# Designing a minibinder against a DUF6188 family protein

A tyrosine on one of the target's strands was the hub of this binding site, with several side chains of the starting binder gathered around it. The target was a DUF6188 family protein from Mycobacteriaceae, and the design was a 67-residue minibinder. Every structure and binding effect described here was computed, and none was measured.

Target sequence: MHTPWIERCTVQRVSLRDGLVLDLDDYNELVIATPIRLTLPPIGSSYPEEQVLIDPGNVSVQQRPLLDLAGAVCTGAWCDEGGGLHLGFSRGHRIDVAPQEAATSWELYGKRHGYMACLPRGRVRVVRHDLPDDESEDTAS

Starting binder: MRRKLKVNGFTFTLYEDPDEPDLIQVIDPLGYSFIILAEEDPVEQLRKYLRRRPAYLTSPEGIDRLR

A model of the two together, with the target as the first chain:
């Protein structure tokens, strides 16, 4: 069981660029390449909790509620047995990301902690910050 | 096995493990570690990576071997 290390991080920036990108504290960046379920908190008594399905690869005005995450603190983060990612935020938002059959659904880049990703078919992998010390010469591009 | 690949002027180190032939582990110039899929074009995957990461948003267009 792997737990994403981003609880208590603040969302510094939200970007919709070939995916949903959350720039987080402590050199953490979360990239989500698949549709997400975004749960919006209720607004007073007139606007109950609402769930929306957002495709980050298909930019539209319907993605605007994601921008409200900027400045929020991640209050919970966990990865389920199937590779689904579940996030809670201080302003009442939740994000749920399902695995994909043919594509990596989400990736967490942590300069201090390493890398966590949900590869195709829900295969979750964790790579330590340090890789093996075996090097080869630079190749021309 | 490991090798280097230059994409848009950035050099990436790729680690290919025969025991996991479907996965390639990568280290980027900033020291981030991640995984790309061996069945897809590594150059295109790294171009997409560069477009998505905040640390690379100011990368000059056309960084390549012409510098």
């Amino acid at each position: 069981m792997h737990t994403p290390w981003i609880e208590r991080c603040t969302v510094q920036r939200v970007s919709l660029r070939d995916g949903l990108v959350l720039d987080l504290d402590d050199y953490n960046e979360l990239v989500i390449a698949t549709p997400i379920r975004l749960t919006l908190p209720p607004i007073g008594s007139s606007y109950p909790e609402e769930q929306v399905l957002i495709d980050p690869g298909n930019v539209s005005v319907q993605q605007r509620p994601l921008l409200d995450l900027a400045g929020a603190v991640c209050t919970g983060a966990w990865c389920d047995e199937g590779g689904g990612l579940h996030l809670g935020f201080s302003r009442g938002h939740r994000i749920d990301v399902a695995p994909q059959e043919a594509a990596t659904s989400w990736e967490l880049y942590g300069k201090r902690h390493g890398y966590m990703a949900c590869l195709p078919r829900g295969r979750v992998r964790v790579v330590r910050h340090d890789l093996p010390d075996d090097e080869s010469e630079d190749t021309a591009s | 096995m490991r090798r280097k690949l230059k994409v848009n002027g950035f050099t990436f180190t790729l680690y290919e493990d025969p025991d996991e032939p479907d996965l390639i582990q990568v280290i980027d110039p900033l020291g981030y570690s991640f995984i790309i899929l061996a069945e897809e074009d590594p150059v295109e995957q790294l171009r997409k990576y560069l477009r998505r990461r905040p640390a690379y948003l100011t990368s000059p267009e056309g960084i390549d071997r012409l510098r």

That tyrosine, Y109, met the binder's Y32, F34, Y49 and R53. On the binder's fourth strand, I35 made a backbone hydrogen bond to target Y115. Charge pairs flanked this core: binder E20 and D22 with target R125 and R123, and binder R51 and R53 with target D18 and E29. Each variant was made from the best design so far and compared with it.

1. What R3Y produced was essentially unaltered predicted binding. Position 3, on the binder's first strand, made no lasting contact with the target as either arginine or tyrosine. The substitution was not kept.

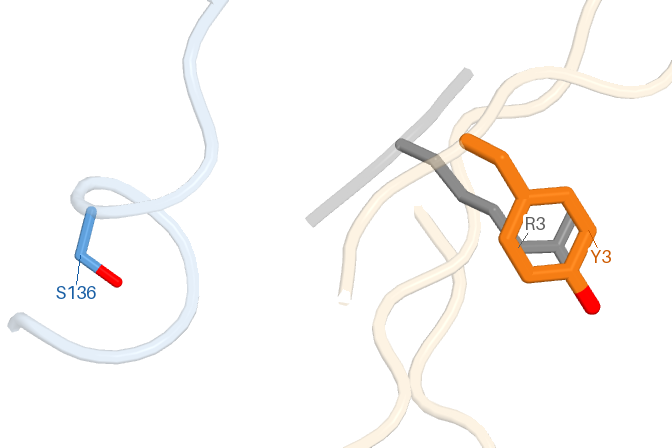
R3Y near target S136, with the old side chain in gray, the new one in orange and the target in blue. These views use one predicted model apiece and draw its polar contacts as dashes; the text follows the consensus of the predictions, so the two can differ.

2. Following R3L/L5Y/E20R/L37K, the modelled complex was less stable. Binder positions 3 and 5 stayed off the interface, but E20R replaced a loop's salt bridge to target R125 with a positive charge near both R123 and R125. Binder K37 only grazed target P120, where leucine had packed. The binder shifted and found new contacts, including a salt bridge from its D17 to target R125, but its D22 salt bridge and I35 backbone bond were lost. Charge repulsion was a plausible cause, though it was not tested alone.

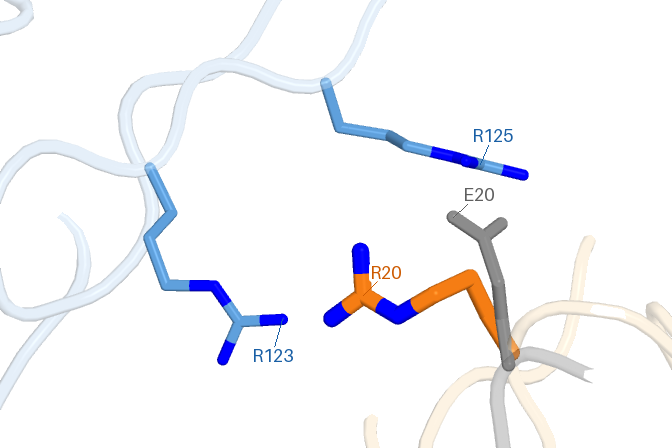
E20R beside target R123 and R125.

3. Under K6I, predicted affinity held steady. Neither side chain engaged the target from this first-strand position. Elsewhere, the backbone hydrogen bond from binder R51 to target R17 disappeared at no evident cost. The starting design stayed in place.

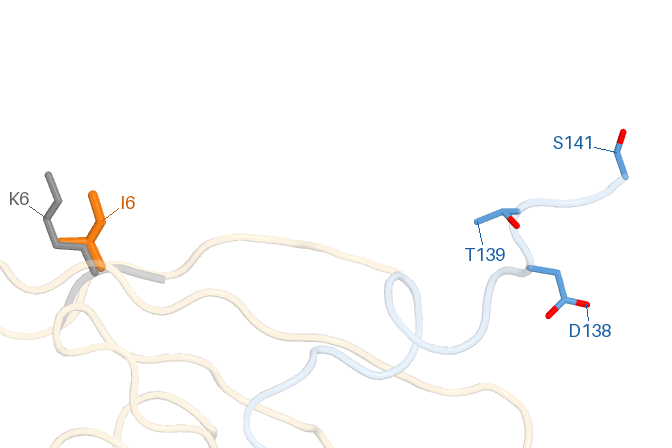
K6I with target D138, T139 and S141.

4. What L23W/I27F/S33W/R53W produced was far weaker predicted binding, and the binder could not be placed reliably. Previously, binder L23 had rested against target L119, R53 had paired with target E29, S33 had brushed the target and I27 had stayed clear. So many large rings may have crowded the interface or the binder's own fold, but no single substitution could be blamed.

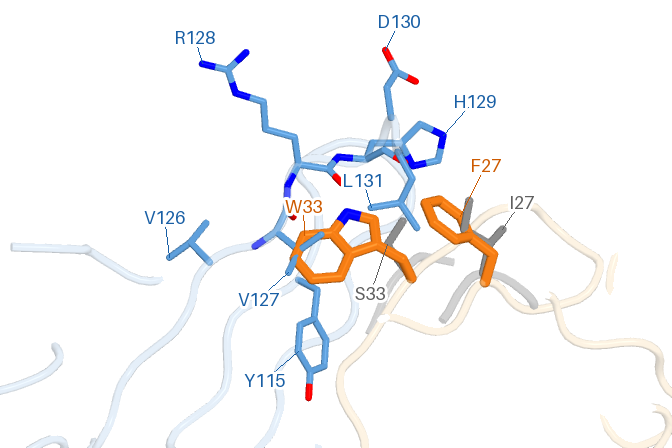
S33W and I27F overlaid on the earlier pose, with target Y115, V127 and H129 among the residues drawn.

5. Following R2F/D22I/L30A/R65E, the complex was predicted to be much less stable, with no trustworthy bound arrangement. Binder R2 and R65 had made no lasting contact, and L30 had only skimmed target K111. The clearest chemical loss was the charge on binder D22, since isoleucine cannot form a salt bridge with target R123, though the other substitutions may have contributed.

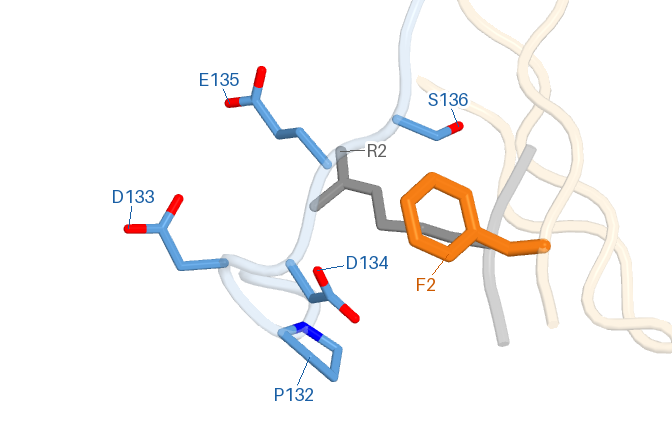
R2F overlaid on the earlier pose, beside target P132 through S136.

6. Under R51N, computed affinity stayed about level. Asparagine at this position in the binder's helix preserved the backbone hydrogen bond to target R17 but gave up the salt bridge to target D18. That pair apparently added little, as often happens when water competes for the charges.

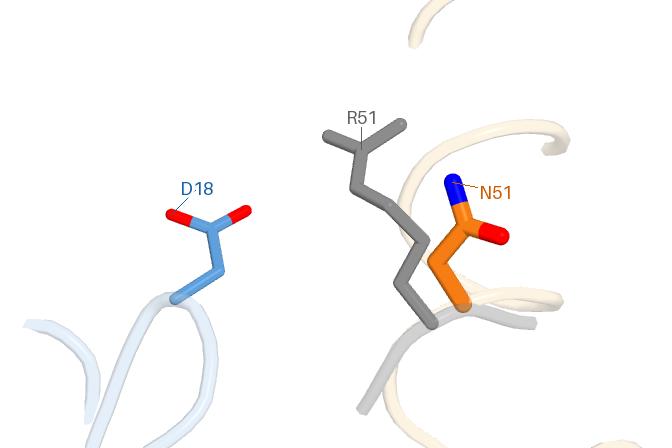
R51N beside target D18.

7. What R51M produced was, again, about the same predicted binding. Methionine held on to neither target R17 nor D18, and neighbouring binder R52 also let go of D18. Together with the asparagine variant, this suggested that the contacts at position 51 were dispensable. Neither substitution was carried forward.

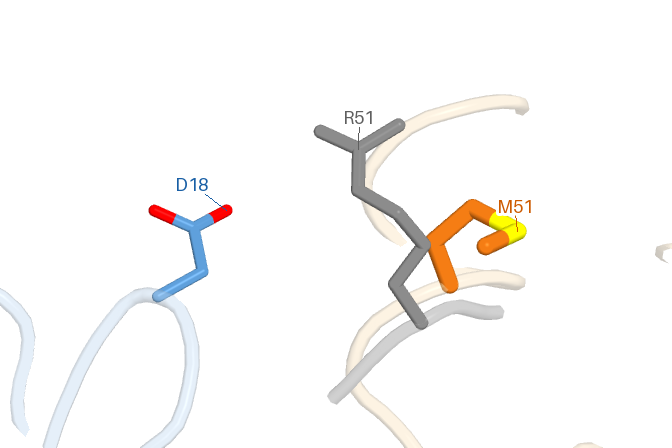
R51M beside target D18.

8. Following R2L, the modelled complex was about equally stable. This first-strand position had no regular partner on the target before or after. Binder R51 once more lost its backbone bond to target R17 without apparent harm, and the starting design remained the best so far.

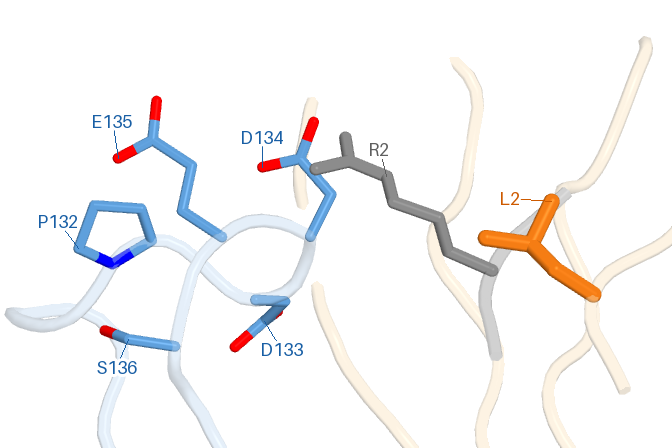
R2L with target P132 through S136.

9. Under P54N, predicted affinity went up. In the loop after the binder's helix, proline had lain against target V21, D23 and E29. Asparagine exchanged that packing for a backbone hydrogen bond to E29. Proline has no amide hydrogen and restricts the backbone, so replacing it may have freed the loop to make this bond. This variant became the best design so far.

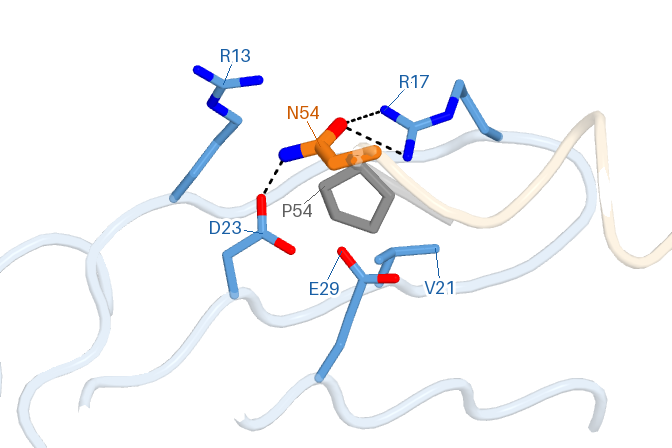
P54N among target R13, R17, V21, D23 and E29.

10. What E20R/F34I/L37V/R52Q produced was much weaker predicted binding, with the binder's position left uncertain. Binder E20 had been pairing with target R123 and R125, and its charge was now reversed. Smaller side chains replaced binder F34, against target Y109 and Y115, and binder L37, against target P120. Binder R52 had touched target R17, D18 and V31. Repulsion and lost packing could both have mattered.

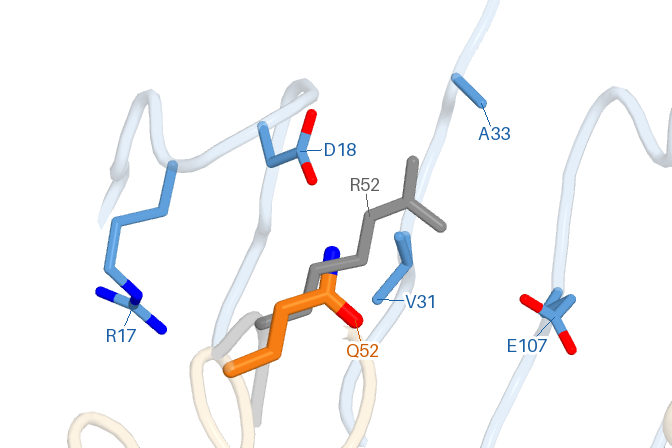
R52Q overlaid on the earlier pose, with target R17, D18, V31, A33 and E107.

11. Following Y32W/E40L/N54R/L57A, the modelled complex was more stable. The larger ring of binder W32 covered target G110 as well as Y109 and K111. Binder R54 kept the backbone bond to target E29, added a salt bridge to D23 and lay against R13 despite their like charges. Binder A57 settled against target R17, while position 40 still only grazed target A102, and binder I35 lost touch with target L119. The broader ring and new salt bridge were likely contributors, but neither was isolated. All four substitutions were carried forward.

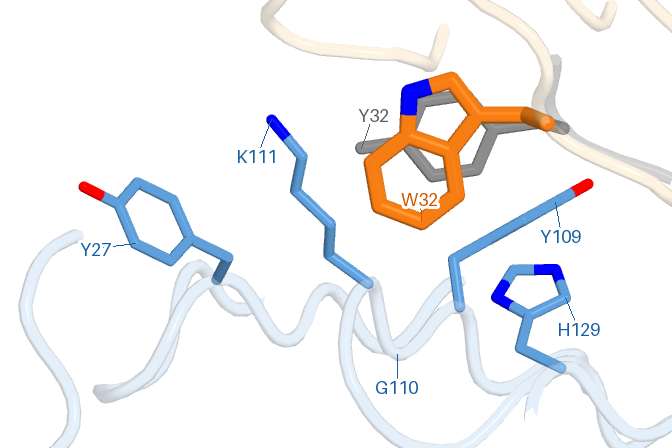
Y32W with target Y27, Y109, G110, K111 and H129.

12. Under Q25H, expected affinity held steady. Glutamine on the binder's third strand had only brushed target V127, and histidine made no lasting contact, so there seemed to be little to lose. Q25 was retained.

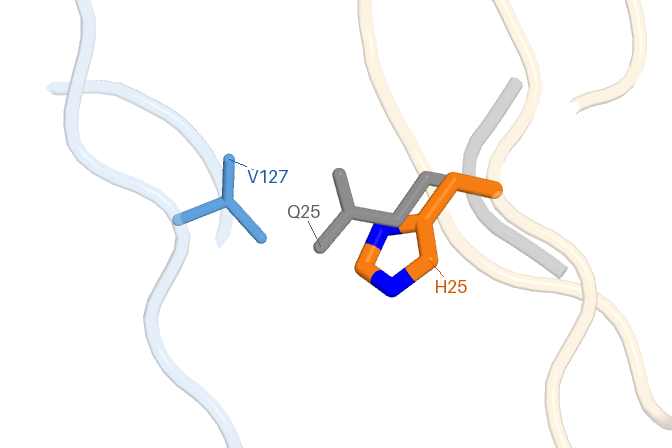
Q25H near target V127.

13. What W32Y/I35V/L40E/A55G produced was weaker predicted binding. Binder Y32 did not reach target G110, and V35 lost both the backbone bond to target Y115 and the packing against V127. Binder E40 and G55 stayed clear of the target. The binder moved, gaining a hydrogen bond from its Q25 to target R125 while its A57 left target R17. A looser fit along the fourth strand may have explained the decline.

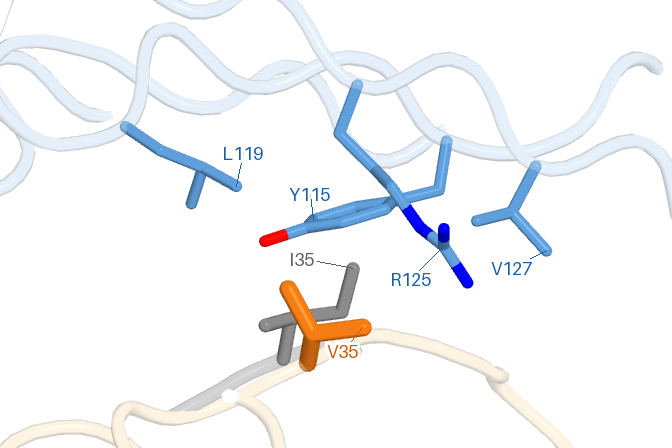
I35V with target Y115, L119, R125 and V127.

14. Following W32Q/I35M/R51Y/R54W, the computed complex was far less stable. Binder W54 kept none of arginine's contacts with target R13, D23 and E29, and binder A57 came away from target R17. Binder M35 preserved the backbone bond but lost target V127, while Q32 gave up target G110 and K111. A new hydrogen bond from Q32 to the backbone of target G114, and packing of binder Y51 against target R17 and D18, evidently did not compensate.

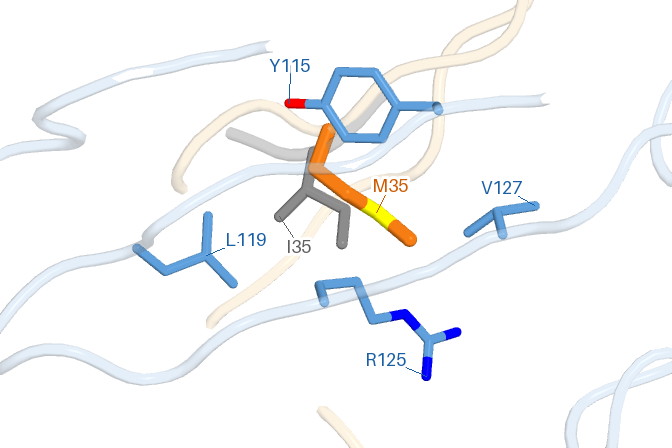
I35M with target Y115, L119, R125 and V127.

15. Under R53F, predicted affinity went down. Phenylalanine in this binder loop still lay against target E29 and Y109 and even reached V31, but it could not form the salt bridge to E29. Other contacts rearranged, with binder R52 gaining a salt bridge to target E107 and binder R54 losing its backbone bond to E29. Extra nonpolar contact seemed a poor exchange for the charge pair.

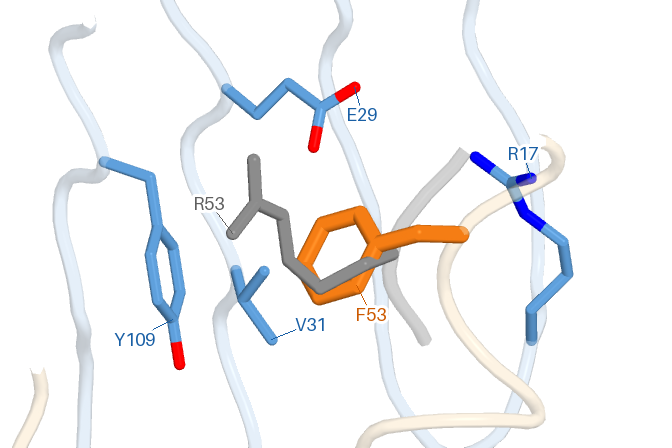
R53F among target R17, E29, V31 and Y109.

16. What R53I produced was also weaker predicted binding. Isoleucine touched target E29 and Y109 without the salt bridge, and binder W32 slipped off Y109. Two differently shaped hydrophobic residues had now each fallen short as single substitutions, which pointed to arginine's charge as the useful feature. R53 stayed.

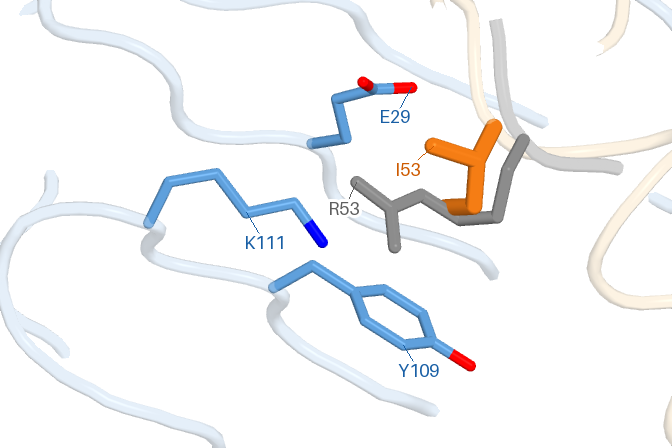
R53I with target E29, Y109 and K111.

17. Following D22A/F34Y/I35V/R53Q, the complex was predicted to be much less stable, and no dependable binding geometry emerged. The variant removed the charges that had paired with target R123 and E29. It also added a hydroxyl at binder position 34 and shortened position 35, both of which had sat against target Y115. These effects could not be separated.

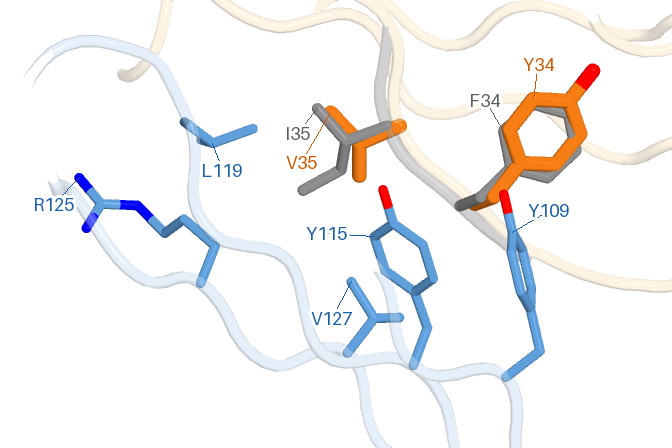
I35V and F34Y overlaid on the earlier pose, with target Y109, Y115, L119, R125 and V127.

18. Under R2G/S33T/I35W/L37Y, computed affinity fell sharply. Binder positions 2 and 33 had been only marginal contacts. Binder W35 still touched target Y115, R125 and V127, and Y37 still met target P120, but the binder shifted and the backbone bond to Y115 was gone. The bulkier rings may have pushed the fourth strand out of hydrogen-bonding position.

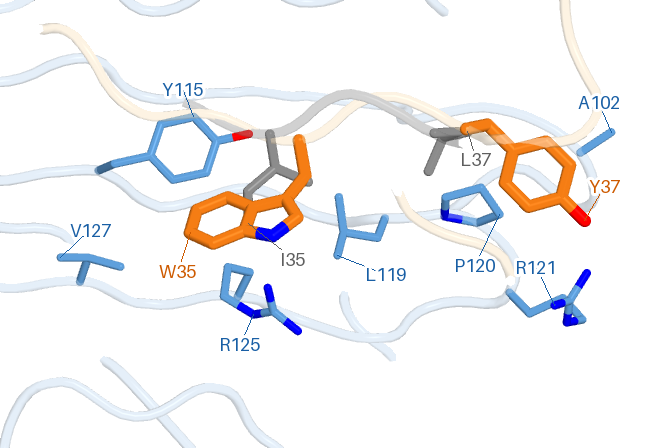
I35W and L37Y with target residues including Y115, P120, R125 and V127.

19. What D17S/L40E/R54P/A57L produced was far weaker predicted binding. Contacts at binder positions 17 and 40 hardly changed. Proline at 54 still touched target E29 but lost the backbone bond to it, the salt bridge to target D23 and the packing against R13. Binder L57 did not keep alanine's contact with target R17. Although the substitutions came together, the result agreed with the earlier gain from replacing P54 alone.

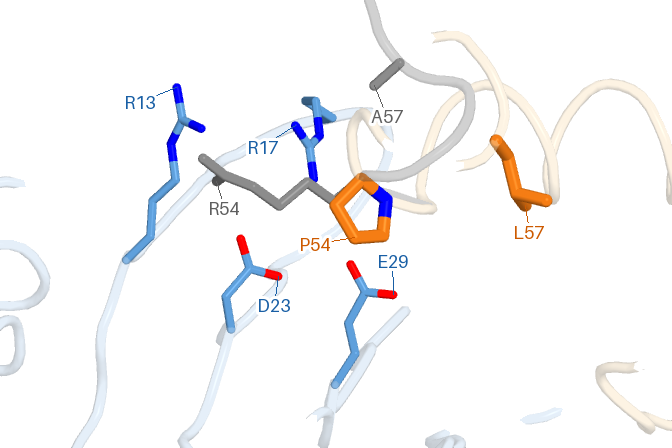
R54P and A57L with target R13, R17, D23 and E29.

The best design overall was variant 11, which differed from the start by Y32W/E40L/P54R/L57A. It was predicted to bind far better than the starting design, and its interface was modelled with confidence.

Final binder: MRRKLKVNGFTFTLYEDPDEPDLIQVIDPLGWSFIILAELDPVEQLRKYLRRRRAYATSPEGIDRLR

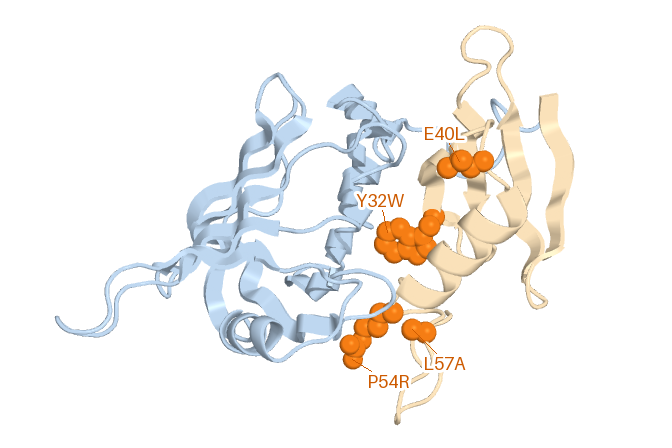
The final complex, with the target in pale blue, the binder in pale orange and the side chains that differ from the start as orange spheres.

The predictions favored a binder with a closely fitted hydrophobic strand: aromatic residues at 32 and 34 against target Y109, isoleucine at 35 with its backbone bonded to target Y115, and leucine at 37 against target P120. Every variant that changed 34, 35 or 37 fared worse, though always alongside other substitutions.

Around that strand, they favored complementary charges, with acidic binder residues at 20 and 22 facing target R125 and R123, and arginines at 53 and 54 pairing with target E29 and D23. Alanine at binder position 57 fitted against target R17, while position 51 tolerated change. The firmest lessons, both from single substitutions, were to keep arginine rather than a hydrophobic residue at 53 and to avoid proline at 54. Less directly, the predictions argued against a positive charge at 20, an uncharged residue at 22 and larger rings crowded onto positions 33, 35 and 37.